The target is a bacterial protein containing an ATP-citrate synthase/succinyl-CoA ligase C-terminal domain, and the sequence used here may be just one domain of it. The binding site spans two helices and the loops leading into them. The binder is an antibody Fv, with a heavy chain (HC) and a light chain (LC). All structures and binding effects described here are predicted by computation, not measured in a laboratory.

Target sequence: MSDENVKGIFVNIFGGIMRCDVIANGVVEAAKQIGLDRPLVVRLEGTNVEIGKRILNESGLNIVAADSMADGAQKIVALVQ

Starting design: VH: QVQLVQSGAEVKKPGSSVKVSCKASGGTFGSNLVSWVRQAPGQGLEWMGWIEPSSGRTNYAQKFQGRVIITADESSNTAYMELNSLKSEDTAVYYCAKEDVIRGDDGGLEVIYGFDIWGQGTMVTVSS VL: DIVLTQTPLSLPVSLGDQASISCRSSQSLDLPFLPPLLHWYLQKPGQSPKLLIYKVSNRLSGVPDRFSGSGSGTDFTLKISRVEAEDLGVYFCSQSNIEGPSTFGAGTKLELK

This is the structural model for those sequences.
């Protein structure tokens, strides 16, 4: 997030049996370490998706979970306005 | 606090099947995976597989693939493990177990990832 | 599958001793931005295993501070600073895999001399 022209970030994560709770924890910790100051939208697919979404949404950071590619695109557009 | 209550001990003949139940009491499974772990007498712990109750998605240890069926019924807060084609080597205590989610120091969610909630165990004895 | 090797398999102690149990994994458990998902359990005869330490060094609520965990990569350690009678039993390390099976070490029996 060192580029001032970057208004937001959208990450799409997928995997059949991928543990989304581990991924979500990793994303939150990464965002804390780099000092994320732009909106981040994350789409999760795999196992433990509901826990993963809670980890993202309840992190206290500017991170939002998305349910689909289209939902994520809409959310990042709205958040960067 | 959620408790996991398992069905009672069973004695089975080789070649038969067993189905062990695991009921969440005092709460629900939540969104957490429910795992099955067994322990033969005097031996260590062996992970068998898990189920995500909300989706029915499962993952089985290779050793048990083709013989184990793990299911869940969300309406009754109960998970099941069925082991087919039983052999004497399948004599063990079978546990269900789950991970928990807690609030961290910063108010965010923390997954423990270890199994902090265990059923009492179900002894399955396979003998001729 | 990730193999966890515990040493020693039997650890005779006197009450009040410090005890140290090693767990070595067949491959690194390091993760980006997270501690390794390596946990420690105590199992007493006739009981279910009880989680003591999760993610290397985090004590579960109610676990005495005489228990501590450490390590990274492939090498992990559980220490008990002053063994009490209630600490006797079999200790297992375990790892949680992102996509593969969870696995357990063979156990270390902590017993009186």
């Amino acid at each position: 997030m060192s580029d001032e022209n970057v208004k937001g970030i959208f990450v799409n994560i997928f995997g059949g049996i991928m543990r989304c709770d581990v991924i979500a924890n990793g994303v939150v910790e990464a965002a804390k370490q780099i000092g994320l100051d732009r909106p981040l939208v994350v789409r999760l697919e795999g196992t433990n998706v509901e826990i993963g979404k809670r980890i993202l949404n309840e992190s206290g950071l500017n991170i939002v979970a998305a349910d689909s590619m289209a939902d994520g695109a809409q959310k990042i557009v709205a958040l960067v306005q | 606090q959620v408790q996991l209550v398992q069905s009672g001990a069973e004695v089975k003949k080789p070649g038969s099947s067993v189905k062990v139940s695991c009921k969440a009491s005092g709460g629900t499974f939540g969104s957490n995976l429910v795992s099955w772990v067994r322990q033969a007498p005097g031996q260590g712990l062996e992970w068998m597989g898990w189920i995500e109750p909300s989706s029915g998605r499962t993952n089985y240890a290779q050793k048990f693939q083709g013989r184990v069926i793990i299911t869940a019924d969300e309406s009754s807060n109960t998970a099941y493990m069925e082991l087919n084609s039983l052999k004497s080597e399948d004599t063990a205590v079978y546990y269900c177990a789950k991970e928990d989610v807690i609030r961290g120091d910063d108010g965010g969610l923390e997954v423990i990832y270890g199994f902090d909630i265990w059923g009492q165990g179900t002894m399955v004895t396979v003998s001729s | 599958d990730i193999v966890l090797t515990q040493t020693p398999l039997s650890l005779p102690v006197s009450l009040g001793d410090q005890a140290s149990i090693s767990c070595r994994s067949s491959q690194s458990l390091d993760l980006p931005f997270l501690p390794p998902l390596l946990h420690w359990y105590l199992q007493k005869p006739g009981q279910s295993p009880k989680l003591l330490i999760y993610k290397v060094s985090n004590r579960l609520s109610g676990v005495p501070d005489r228990f501590s965990g450490s390590g990274s990569g492939t090498d992990f350690t559980l220490k008990i600073s002053r063994v009490e009678a209630e600490d006797l039993g079999v200790y297992f390390c375990s790892q949680s895999n992102i996509e593969g099976p969870s696995t357990f070490g063979a156990g270390t029996k902590l017993e009186l001399k």

Numbering runs sequentially along each chain rather than following an antibody convention. In the starting model, the HC covers the target loops around I17, R19, T47 and N48 and the helix carrying I51, R54, I55 and E58. The LC lies mainly along the other helix, from target V22 to Q33. Each mutant is compared with the parent, meaning the best design so far.

When HC E52->Y, HC V101->Y and LC L37->V are applied, binding is predicted to weaken. In the parent, HC E52 rests against target T47 and hydrogen-bonds to the backbone of target N48, HC V101 grazes target I51, and LC L37 meets target V22. The mutant cannot be placed reliably on the target, so its contacts are unknown. Tyrosine may be too bulky to preserve the glutamate's backbone bond, but any of the substitutions could be responsible.

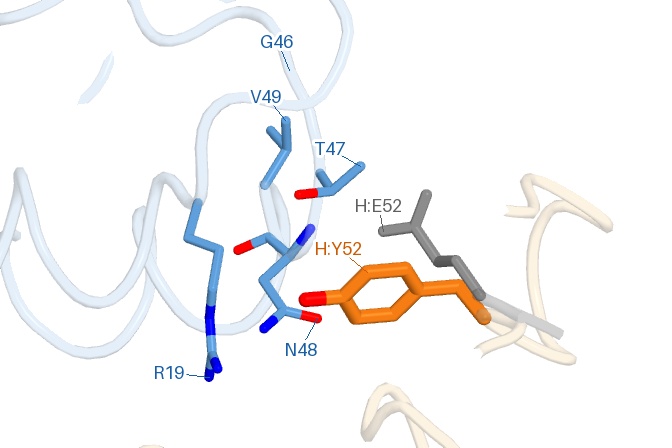
HC E52->Y laid onto the parent's pose near target R19, G46, T47 and N48, with the old side chain gray, the new one orange and target residues blue. Only one of the repeated predictions is pictured each time, with dashes for its possible hydrogen bonds; the text counts only contacts that most of the models share.

Predicted affinity after HC L33->Y, HC L109->F and LC I98->V: reduced. The original residues lie against target N48, target R54 and I55, and target V22, respectively. No dependable binding arrangement emerges for the mutant. Aromatic rings may crowd spaces that suit leucine, while valine offers less nonpolar surface than isoleucine.

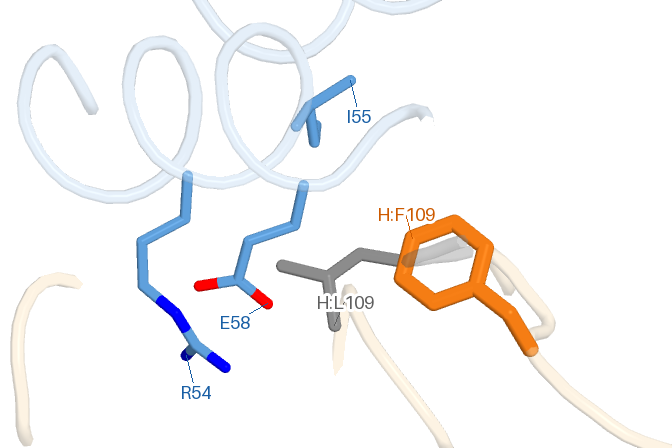
HC L109->F laid onto the parent's pose beside target R54, I55 and E58.

If HC N32->R, HC G108->Y and LC L34->F are introduced, binding is expected to weaken. Parent HC N32 sits against target I51, HC G108 brushes target E58, and LC L34 covers target N25 and G26. Every replacement is larger, so crowding is plausible, though the modelled complex is too uncertain to show it.

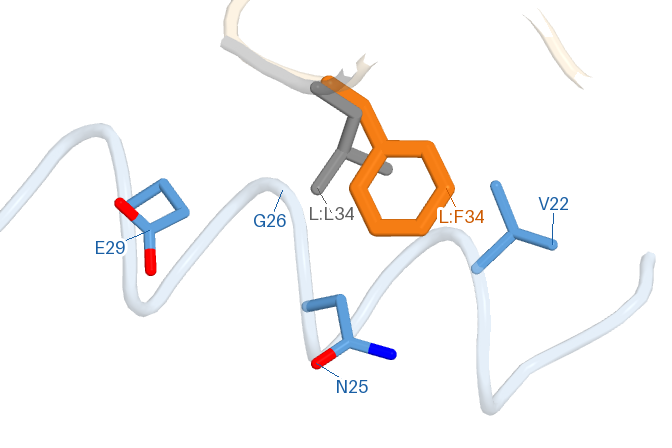
LC L34->F beside target V22, N25, G26 and E29.

Honestly, the HC D100->S mutant looks like a wash in the prediction. Neither side chain keeps steady contact with the target. Nearby, HC V101 settles against target I51, and LC I98 gains a backbone-to-backbone hydrogen bond with target R19, but these bring no net benefit. The parent stays.

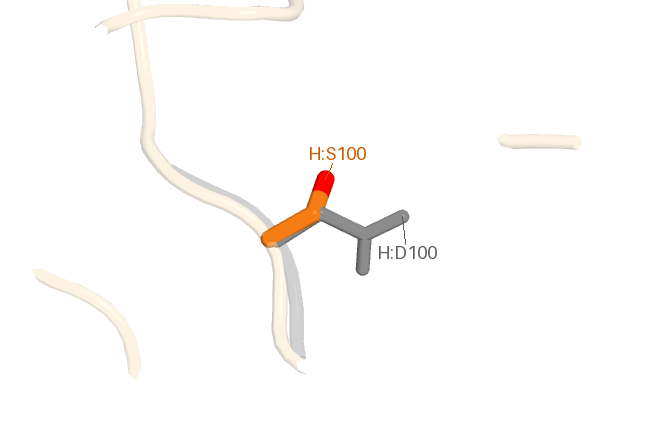
HC D100->S, with no target residue close enough to draw.

With HC S31->D, HC R57->K and LC L31->I applied, predicted binding persists essentially unchanged. HC D31 touches target I51 as serine does. HC K57 keeps arginine's hydrogen bond to the target G46 backbone and its contact with target T47, as suits another long, positive donor. LC I31 just reaches target V22, and the bond between LC I98 and target R19 appears again. None of these substitutions is kept.

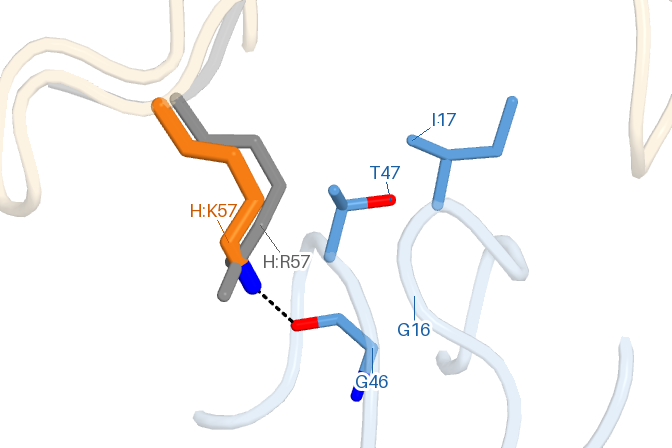
HC R57->K beside target G16, I17, G46 and T47.

Computed affinity after HC L33->A, HC L109->W and LC F33->I: reduced. Alanine shortens the side chain against target N48, tryptophan enlarges the one against target R54 and I55, and isoleucine replaces a ring spread across target E29, A30 and Q33. The mutant's position on the target is unresolved. All the replacements are nonpolar, which suggests that shape matters as well as hydrophobicity.

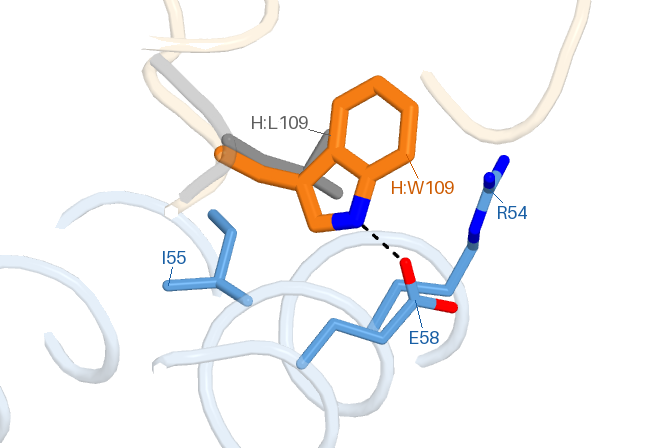
HC L109->W beside target R54, I55 and E58.

If HC R57->S, HC E99->W and LC E99->F go into the binder, modelled binding weakens. In the parent, HC R57 bonds to the target G46 backbone, HC E99 forms a salt bridge with target R19, and LC E99 leans on target M18. The mutant has no trustworthy placement. Serine is probably too short for the backbone bond, and tryptophan cannot form the salt bridge, a loss that may outweigh removing a negative charge near target D21.

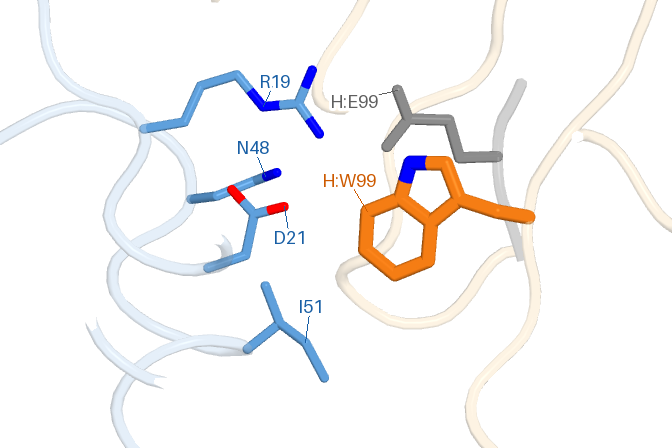
HC E99->W beside target R19, D21, N48 and I51.

The HC G108->S, HC L109->M and HC V111->Y mutant looks like a step backward in the prediction. These positions lie in CDR-H3, the third HC binding loop. In the parent, HC G108 skims target E58, HC L109 meets target R54 and I55, and HC V111 lightly touches target D21, N25, I51 and I55. That puts the valine between the helices, where tyrosine may not fit, but the mutant's model is too doubtful to confirm this.

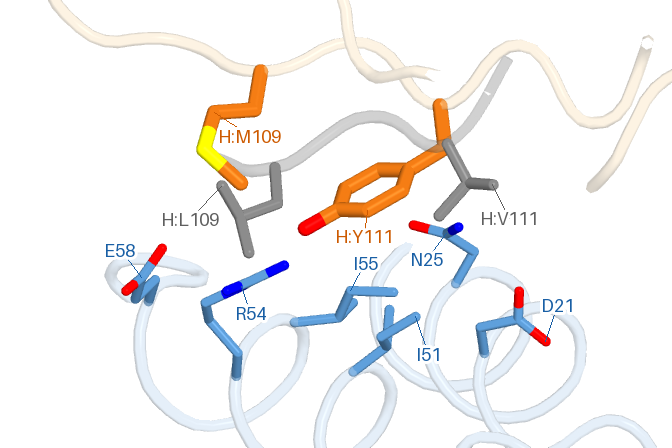
HC V111->Y and HC L109->M beside target D21, N25, I51, R54, I55 and E58.

When HC N32->T, HC G107->A and LC F33->L are applied, the hold on the target is predicted to loosen. The original residues touch target I51, the edge of target E58, and target E29, A30 and Q33, respectively. No clear bound arrangement is found for the mutant. Losing the broad aromatic face or the glycine's flexibility could matter, as could branching at HC position 32.

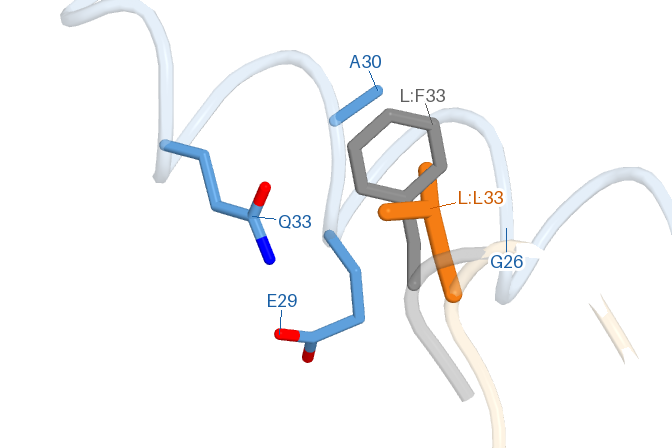
LC F33->L beside target G26, E29, A30 and Q33.

Predicted affinity after HC N32->G: improved. Asparagine presses against target I51, whereas glycine only grazes target I51 and N48. Meanwhile HC L33 gains contact with target T47, and LC I98 forms its backbone bond with target R19. That bond also appears in neutral mutants, so it is unlikely to be the whole explanation. Removing the side chain may let this HC loop settle closer to the target, which would also fit the poorer mutants carrying arginine or threonine here. This mutant becomes the parent.

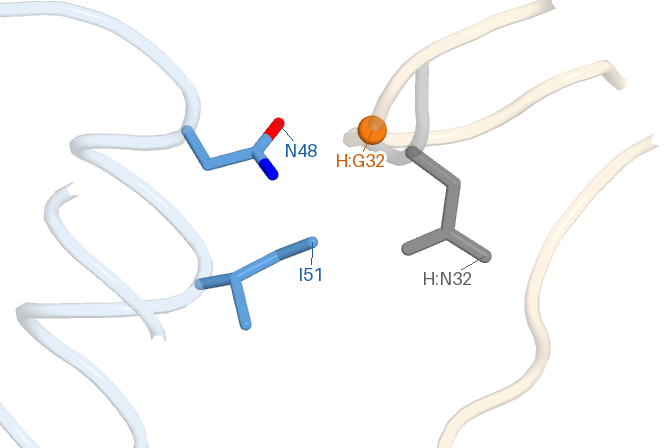
HC N32->G beside target N48 and I51.

If HC G30->D, HC R103->Y and HC L109->K are introduced, binding is expected to weaken sharply. Parent HC G30 has no steady target contact, but HC R103 forms a salt bridge with target E58, despite lying near the positive target R54. Tyrosine gives up that bridge, and lysine puts a positive charge where leucine meets target R54 and I55. Both are plausible costs, although the mutant cannot be positioned with confidence.

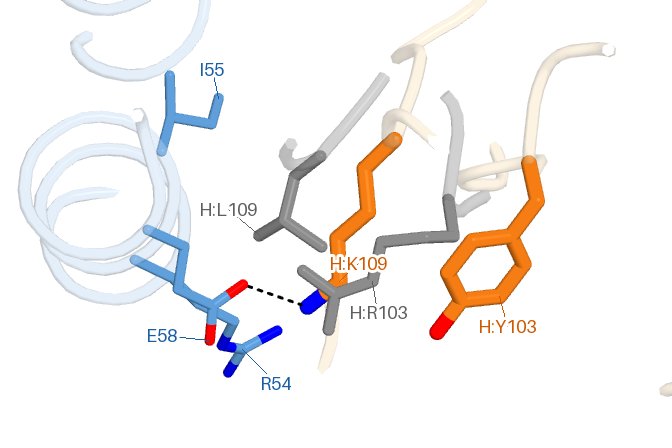
HC L109->K and HC R103->Y beside target R54, I55 and E58.

The HC L33->D, HC N59->I and HC L109->N mutant looks, by prediction, like a large step backward. In the parent, HC L33 covers target T47 and N48, HC N59 brushes target I17, and HC L109 lies on target R54 and I55. The mutant's contacts cannot be established. Burying polar groups in place of both leucines would mean stripping away their water, perhaps with no compensating bonds.

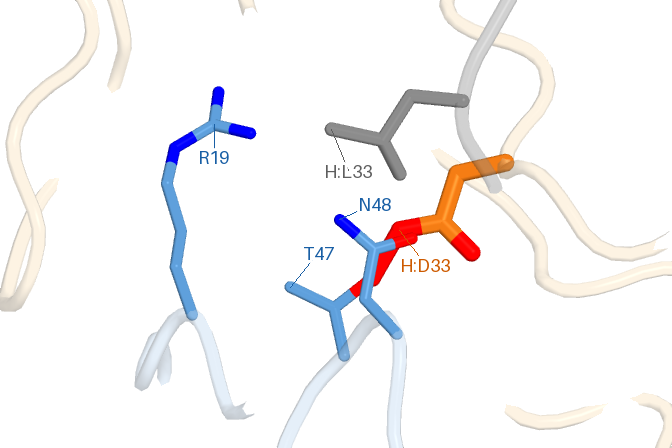
HC L33->D beside target R19, T47 and N48.

With LC F33->P, LC L34->F and LC N97->G applied, binding is predicted to weaken. Parent LC F33 and L34 line the target helix from N25 to Q33, while LC N97 just reaches target R19. The model again settles on no reliable arrangement. Proline constrains the loop backbone, and a ring at the next position evidently does not make up for the other changes.

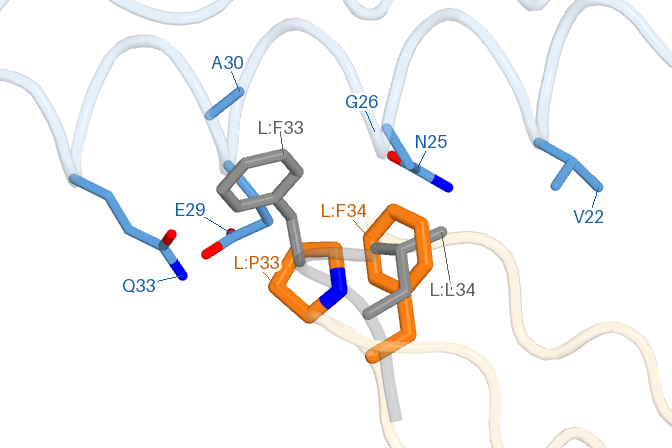
LC L34->F and LC F33->P beside target V22, N25, G26, E29, A30 and Q33.

Computed affinity after HC R57->K, HC Y113->A and LC P101->I: improved. HC K57 keeps the bonds that this parent's arginine makes to the backbones of target G16 and G46. HC Y113 touches target V22 and hydrogen-bonds to target N25 and the D21 backbone, whereas alanine only skims target R19 and V22. In exchange, HC V111 nestles against target D21 and N25, and its backbone bonds to the latter. LC position 101 has no steady target contact either way. Removing the tyrosine may let CDR-H3 seat more closely, though no mutant isolates that effect. All three substitutions pass into the new parent.

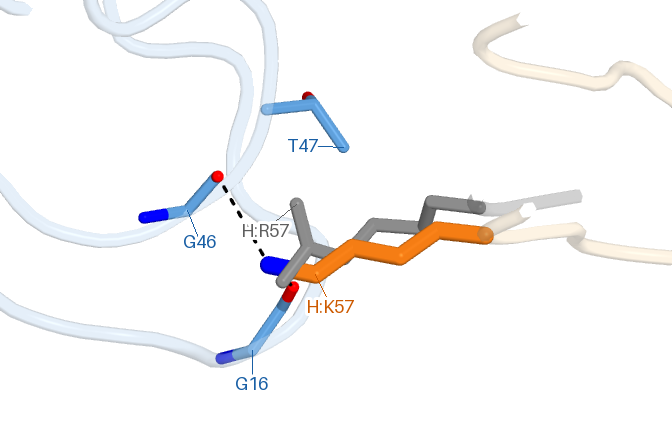
HC R57->K beside target G16, G46 and T47.

If HC D105->P is introduced, predicted binding stays about the same. Neither residue contacts the target steadily, and the loop apparently tolerates both losing the charge and gaining proline's rigidity. The parent is retained.

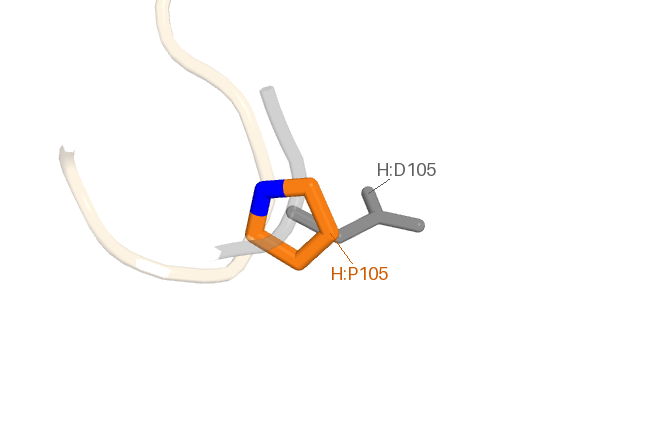
HC D105->P, with no target residue close enough to draw.

Honestly, the HC S31->G, HC D105->P and LC L34->N mutant looks like an improvement in the prediction. HC G31 has a lighter touch on target I51 than serine, and HC P105 stays clear of the target. Where leucine simply rests on target N25 and G26, LC N34 contacts target V22 and hydrogen-bonds to its backbone and to target N25. A small amide seems to suit this polar patch, consistent with the poorer mutants carrying phenylalanine. Elsewhere, HC E99 gains a hydrogen bond to target N48 and no longer lies close to target D21, HC V111 meets target I51, and LC F33 reaches target G26. The HC V111 backbone bond is lost, as is a salt bridge between HC D106 and target K32. Since proline alone is neutral, the gain probably involves the other substitutions, whose shares cannot be separated. All three are kept.

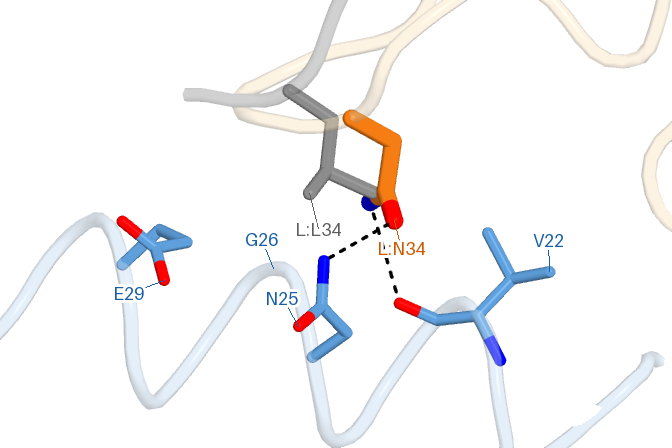
LC L34->N beside target V22, N25, G26 and E29.

This mutant is the best design overall, carrying HC S31->G, N32->G, R57->K, D105->P and Y113->A, with LC L34->N and P101->I. It is predicted to bind far better than the starting design, although confidence in its modelled interface is only moderate.

Final design: VH: QVQLVQSGAEVKKPGSSVKVSCKASGGTFGGGLVSWVRQAPGQGLEWMGWIEPSSGKTNYAQKFQGRVIITADESSNTAYMELNSLKSEDTAVYYCAKEDVIRGPDGGLEVIAGFDIWGQGTMVTVSS VL: DIVLTQTPLSLPVSLGDQASISCRSSQSLDLPFNPPLLHWYLQKPGQSPKLLIYKVSNRLSGVPDRFSGSGSGTDFTLKISRVEAEDLGVYFCSQSNIEGISTFGAGTKLELK

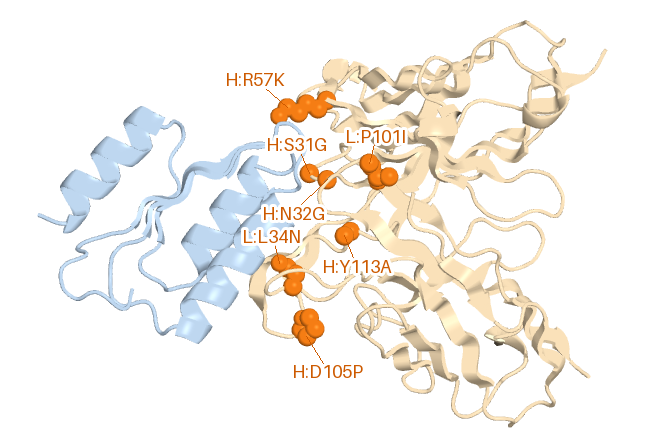
The final complex, with the target pale blue, the binder pale orange and the side chains that differ from the start as orange spheres.

For this target, the predictions favor compact nonpolar contacts framed by well-placed polar groups. HC L33 and W50 cover target T47, with the tryptophan also meeting target I17. HC V101, L109 and V111 line the target's I51 and I55 surface. LC L37 and I98 meet target V22, and an aromatic ring at LC position 33 spans target G26 to Q33. Around these, the models favor a long positive donor at HC 57 for the target G16 and G46 backbones, HC E52 at target T47 and N48, and a small amide at LC 34 for target V22 and N25. HC E99 and R103 supply opposite charges for target R19 and E58.

The predictions also favor leaving room. Glycine at HC 32, whose backbone bonds to target N48 in the final model, is the only gain shown in isolation, and small residues at HC 31 and 113 accompany the others. They disfavor added bulk at close contacts, loss of the salt bridges to target R19 and E58, and replacement of HC L33, HC L109 or LC F33, especially with polar residues at the leucines. These cautions come from combined substitutions with uncertain structures, so they identify risky positions without proving any single one essential.